The target is a phage tail protein from Cyanobacteriota: MKPIRQGDVILLPVQQVEGQKIPHLTLAEGEVTGHKHRITEGNAELYEKDSTLYLRVFSELALLAHEEHKAISIPQGDWMVKIQREYEPEGWRYVTD

The starting design is a 67-residue minibinder: QSPFDAKDLSPEERALAEKIKADLRALEAEAAEGGGGENTFSAKDVREVMDYFRDYFMDFRRKLRAQ

The predicted pose of the binder on its target:
């Protein structure tokens, strides 16, 4: 599975998702802007283990949306969420609650 | 010496290695075209993804052998 990027969020394929299910679909939130990377379409679940987020997409595609980046489609599968700091250097935080 | 081209890969390991190599080539082509807005990978990012997939593949081999 090809890795996927939206702004400062990178999705990397994993062999299996582990951890506790999170009751929302926001992958990251900008510390200054409050702008969110979040799943707005499709069937998906977020999980957290050891302060790392994992995304499981059950539908053929899920839509990852953000206020300032072009929305992208995420294929079915299991993904690790990684945050870079290229577009928001003051930071992002994972939304684990 | 790429772990994806090792001569002792099993059929399952070889299938995954070929898929990873194809995905990496696609990312390299995307980065080289400069068609990357904020949603594409840079050349530096591709190198980091290569390191990730190397560890991913070695972990896959370990788990497969433990079955």
């Amino acid at each position: 599975m090809k890795p996927i990027r939206q702004g400062d969020v990178i999705l990397l394929p994993v062999q299996q998702v582990e951890g506790q299910k999170i009751p929302h679909l926001t992958l990251a939130e900008g510390e200054v802007t409050g702008h969110k990377h979040r799943i707005t379409e499709g069937n998906a679940e977020l999980y957290e283990k050891d302060s790392t987020l994992y995304l499981r997409v059950f539908s053929e595609l899920a839509l990852l949306a953000h206020e300032e980046h072009k929305a992208i489609s995420i294929p079915q599968g299991d993904w690790m969420v990684k945050i870079q700091r290229e577009y928001e250097p003051e930071g992002w935080r994972y939304v684990t609650d | 010496q790429s772990p994806f081209d090792a001569k002792d890969l099993s059929p399952e390991e070889r299938a995954l290695a070929e898929k990873i190599k194809a995905d990496l080539r696609a990312l390299e082509a995307e980065a080289a075209e400069g068609g990357g807005g904020e949603n594409t990978f840079s050349a530096k990012d591709v190198r980091e993804v290569m390191d990730y997939f190397r560890d991913y593949f070695m972990d896959f081999r370990r788990k497969l052998r433990a079955q």

Nothing here is measured: all structures and effects on binding are computed predictions.

The binder's loop residue E38 hydrogen-bonds to target G7 and H69, while its F41 rests against target P3, I4, R5 and I10. Will E38S/F41E let the binder engage the target more strongly?

No, predicted binding is far weaker, and the starting design remains the current lead. No reliable pose emerges. A charge on that largely nonpolar patch is probably costly, though either edit could be responsible.

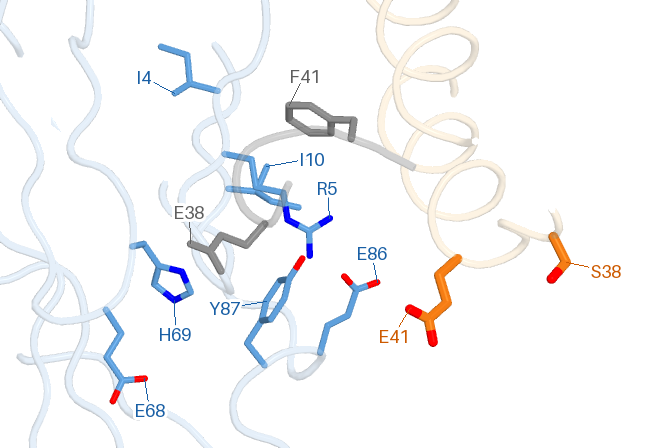
E38S/F41E is overlaid on the earlier pose near target I4, R5, I10 and H69, with old side chains gray, new ones orange and target residues blue. Here and below, any dashes link polar atoms that lie close in one sampled model; only those that persist from model to model count as bonds in the text.

In the binder's first helix, L27 touches target K2 and P3. Should the L27F mutant bind worse than the current lead?

Yes, it should bind far worse. Its placement is uncertain, but a rigid ring may be too bulky for the space leucine fills.

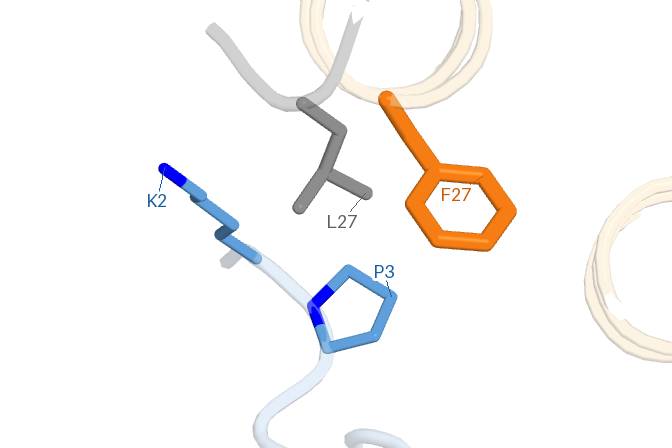
L27F is shown beside target K2 and P3.

Does F41S, which removes the ring lying on target P3, I4, R5 and I10, hurt binding?

Yes, it greatly hurts predicted binding, leaving no dependable pose. This lone edit suggests that F41 is an anchor whose nonpolar surface a small, polar serine cannot replace.

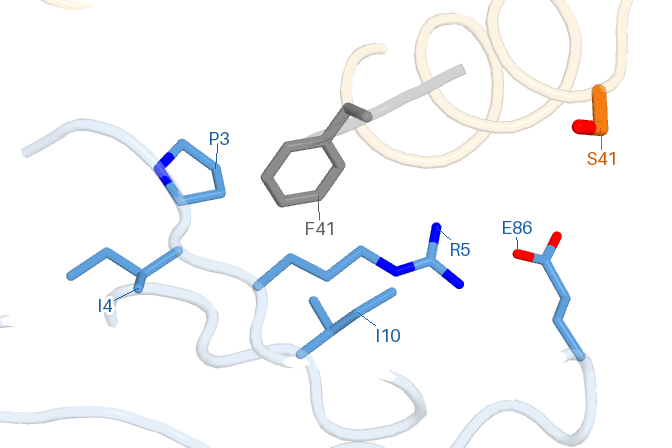
F41S is overlaid on the earlier pose near target P3, I4, R5 and I10.

Near F41's patch, D45 in the binder's second helix forms a salt bridge with target R5. Will F41M/D45W strengthen binding?

No, modelled binding is much weaker, and the binder cannot be placed with confidence. Losing the ring, losing the charge pair or adding tryptophan's bulk could each contribute.

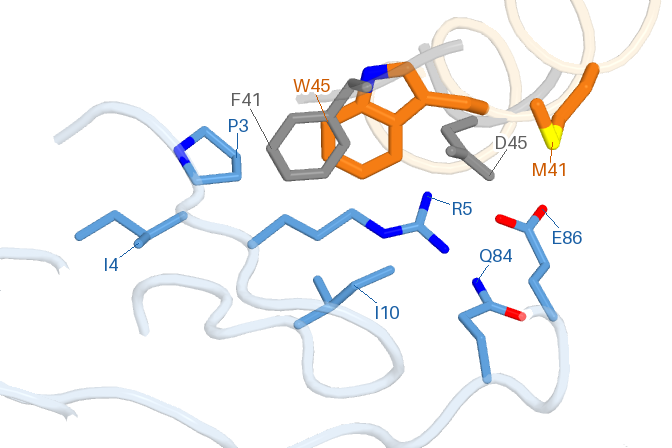
F41M/D45W is overlaid on the earlier pose near target P3, R5, I10 and Q84.

Also in the second helix, binder Y52 touches target L12 and hydrogen-bonds to the backbone of target P13. Should we expect Y52A to bind worse?

No, it is predicted to bind far better and becomes the current lead. A52 touches target K82, and hydrogen bonds appear from binder T40's backbone to target R5 and from binder D45 to target Q84, although some first-helix packing is lost. The smaller residue may let the binder settle differently.

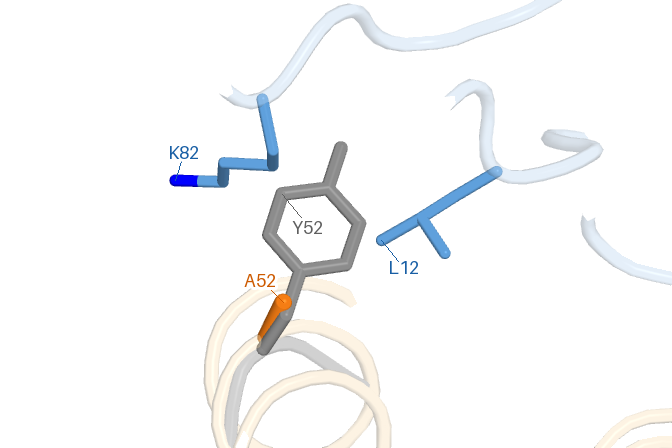
Y52A is shown near target L12 and K82, with the old binder overlaid on the new pose.

Binder loop residue N39 lies against target R5 and Q6 and hydrogen-bonds to the backbone of G7, while binder A52 meets target K82. Does N39E/A52D hurt binding?

Yes, computed binding falls sharply, with no trustworthy pose. The new carboxylates may be costly to bury despite nearby positive charges, but their effects cannot be separated.

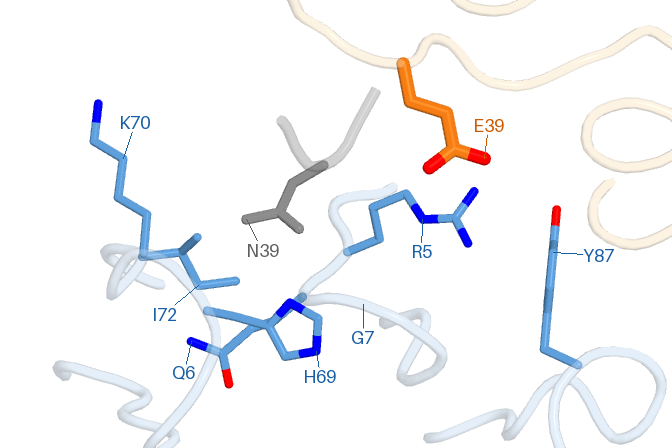
N39E is overlaid on the earlier pose near target R5, Q6 and G7.

Binder E38 now hydrogen-bonds to target H69 and the backbone of K70, and binder V49, in the second helix, touches target L12. Will E38L/V49S give a firmer hold?

No, the predicted hold is far weaker, and the pose is unresolved. Leucine cannot make glutamate's side-chain hydrogen bonds, and serine offers little nonpolar surface, so either edit may be at fault.

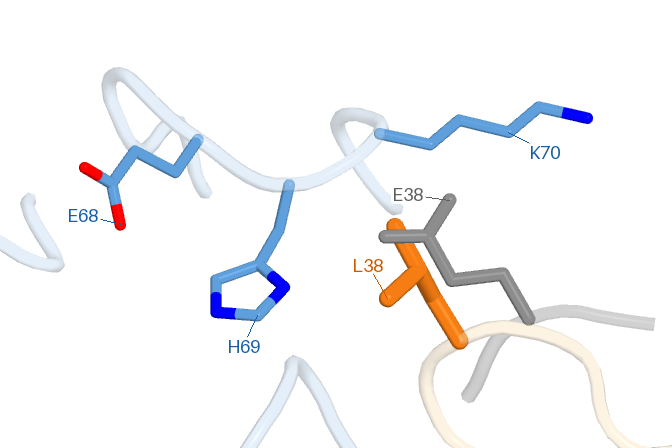
E38L is overlaid on the earlier pose near target E68, H69 and K70.

Binder D45 pairs with target R5 and hydrogen-bonds to target Q84. Should the D45K mutant bind worse than the current lead?

Yes, far worse by prediction. Lysine still bonds to Q84 but puts a positive charge beside R5, probably turning attraction into repulsion. The salt bridge from binder E30 to target K2 also disappears.

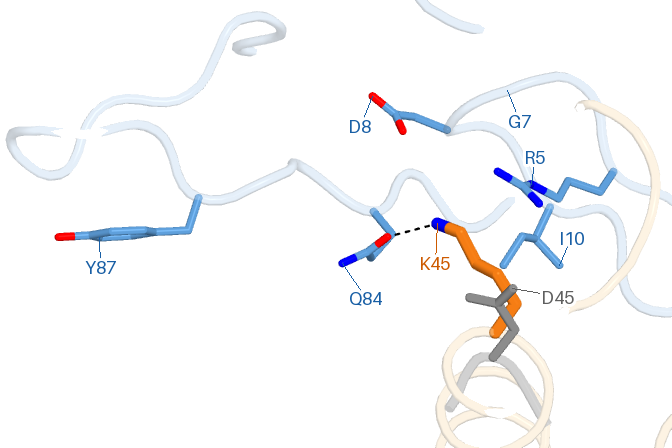
D45K is shown with target R5 and Q84.

Binder E38 bonds to target H69 and K70, whereas F60, late in the second helix, has no consistent partner. Does E38L/F60Y hurt binding?

Yes, predicted binding suffers badly. L38 only grazes target R5, G7 and H69, and Y60 hardly reaches target Q15 and Q16. Both mutants containing E38L fare poorly, which points to the lost hydrogen bonds, though neither isolates that edit.

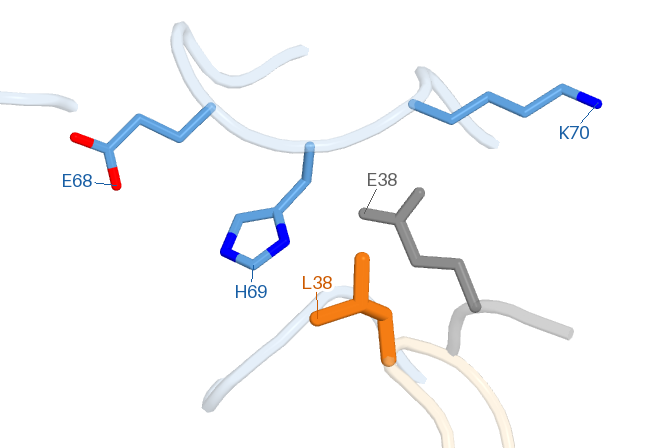
E38L is shown with target E68, H69 and K70.

Binder A52 touches target K82, and its neighbour F53 covers target P3, L12 and P13. Will A52Y/F53Y let the binder engage more strongly?

Yes, predicted binding is stronger, and this becomes the current lead. Y52 contacts target L12 and K82, while Y53 contacts target P3 and L12. With Y52 restored, only F53Y separates this mutant from the start, so that edit accounts for the gain over the starting design. Position 52 evidently need not be small, although the contacts do not explain why the hydroxyl at 53 helps.

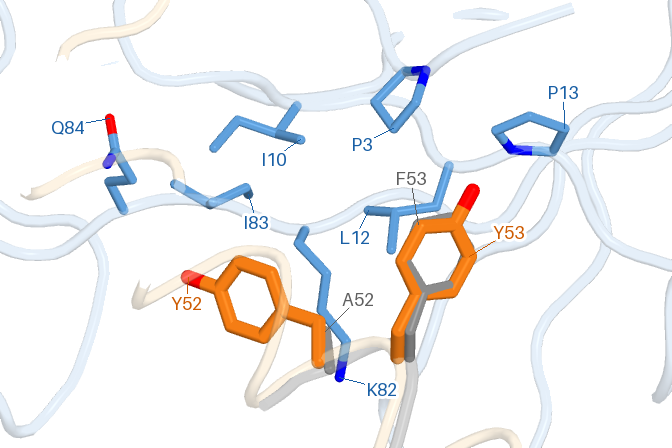
A52Y/F53Y is shown with target P3, L12, P13 and K82.

In the first helix, binder D23 leans on target K2 and P3, while binder F41 still covers the patch around target I4 and I10. Should D23E/F41Q bind worse?

Yes, it is expected to bind much worse, and no clear pose is found. Polar glutamine probably suits the patch poorly, as serine does, though the longer acid at 23 may also matter.

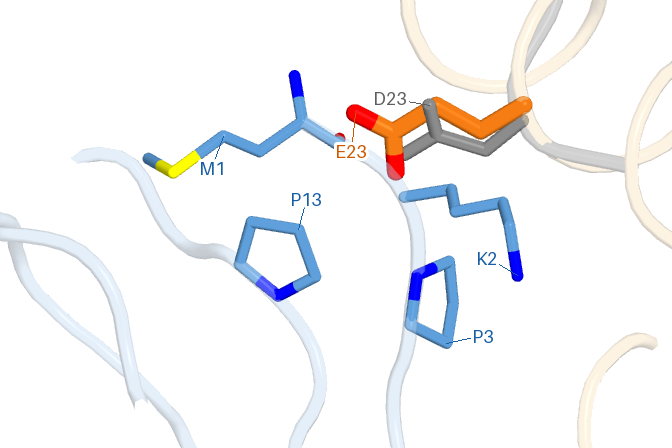
D23E is overlaid on the earlier pose near target M1, K2 and P3.

Binder K19, also in the first helix, hydrogen-bonds to the backbone of target M1. Does K19Y/F41M, which replaces both it and the ring on target I10, hurt binding?

Yes, modelled binding drops steeply. Y19 keeps the bond and reaches target P13, and M41 touches the same residues as phenylalanine, but the binder's loop loses hydrogen bonds to target R5 and K70. Flexible methionine may brace the loop less well, though K19Y could share the blame.

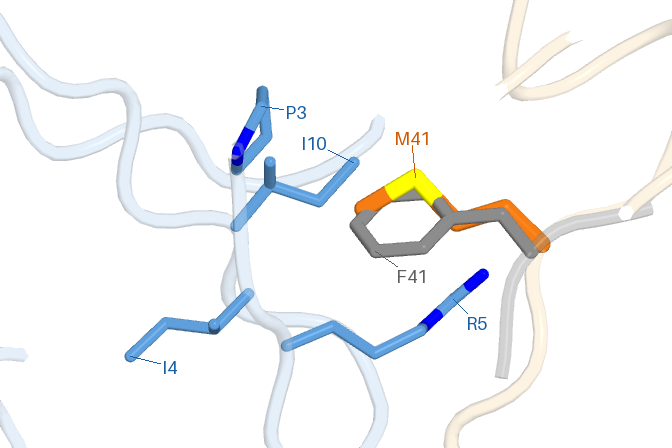
F41M is shown with target P3, I4, R5 and I10.

Near the end of the second helix, binder K63 forms a salt bridge with target E18 but sits close to positively charged target K49. Will K63H strengthen binding?

No, predicted binding is weaker. H63 merely brushes K49 and loses the bridge, which is probably worth more than any repulsion relieved by the shorter, mostly neutral histidine.

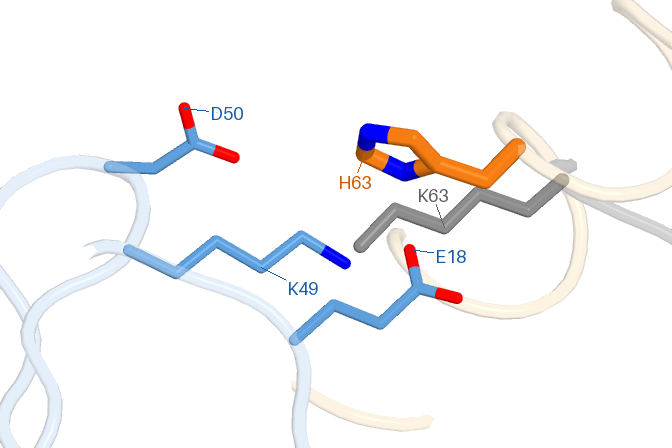
K63H is shown with target E18, K49 and D50.

Binder E38 hydrogen-bonds to target H69 and K70, and binder E48, in the second helix, to target Q84. Should the E38D/E48Q mutant bind worse than the current lead?

No, it is predicted to bind better, and both edits are carried forward. Those bonds survive, D38 now nestles against H69, and Q48 adds packing against Q84. A shorter acid may fit the loop more snugly, and a neutral amide may be easier to bury, but neither edit is tested alone.

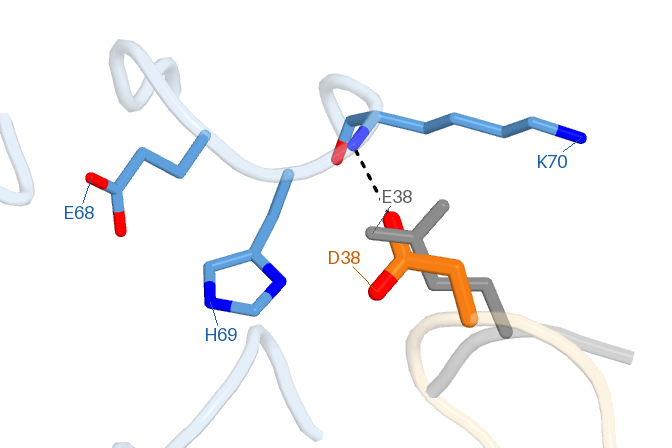
E38D is shown with target E68, H69 and K70.

Binder L27 now rests on target P3 alone. Does L27K hurt binding?

Yes, the predicted loss is large. K27 still touches P3 and even hydrogen-bonds to its backbone, but binder D23 loses contact with target K2 and P3, and binder V49 with target I10. The long, charged side chain may disturb the surrounding fit.

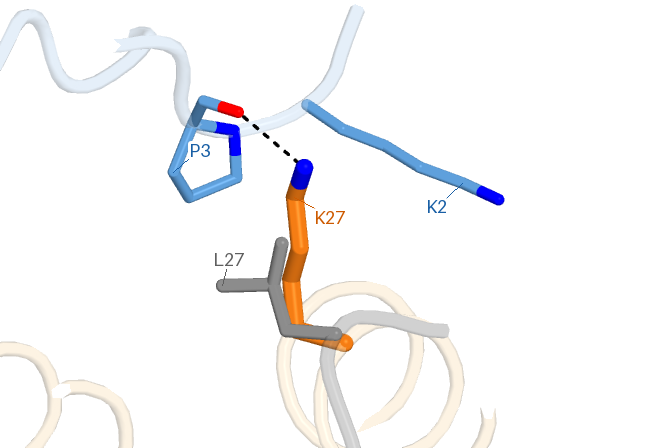
L27K is shown beside target K2 and P3.

Binder L27 meets target P3, and binder F60 now lies against target Q15. Will L27Y/F60Y let the binder engage more strongly?

No, computed binding is far weaker. Y27 stays on P3, but Y60 scarcely reaches Q15, and binder K19 and D23 lose their contacts with the target's N-terminus. As with L27F, a ring may crowd the first helix, though F60Y could contribute.

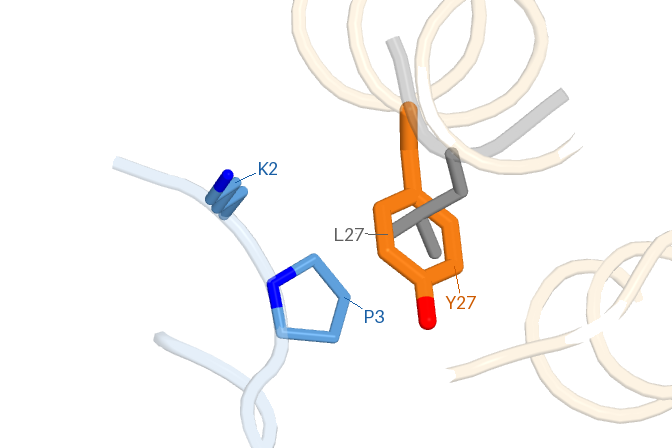
L27Y is shown beside target K2 and P3.

The best design overall carries E38D/E48Q/F53Y, has a confidently modelled interface and is predicted to bind far better than the start: QSPFDAKDLSPEERALAEKIKADLRALEAEAAEGGGGDNTFSAKDVRQVMDYYRDYFMDFRRKLRAQ

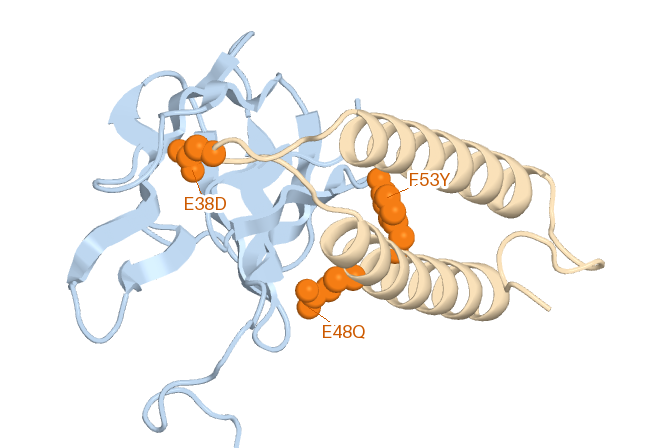
The final complex shows the target in pale blue and the binder in pale orange, with side chains that differ from the start as orange spheres.

The predictions favor a binder with phenylalanine at 41 on target P3, I4, R5 and I10, leucine at 27 against target P3, and tyrosine at 53 over target P3 and L12. They also favor complementary charges, with aspartate at 45 facing target R5 and lysine at 63 facing target E18. On the evidence of paired edits only, the loop suits a short acid at 38 by target H69 and asparagine at 39 by target G7, while glutamine at 48 suits target Q84. Binder position 52 can hold alanine or tyrosine, depending perhaps on its neighbour.

The changes to avoid are a ring or a positive charge at 27, losing the ring at 41, reversing the charge at 45 and, probably, a nonpolar residue at 38. An extra hydrogen bond is no guarantee of better predicted binding when the packing around it is lost.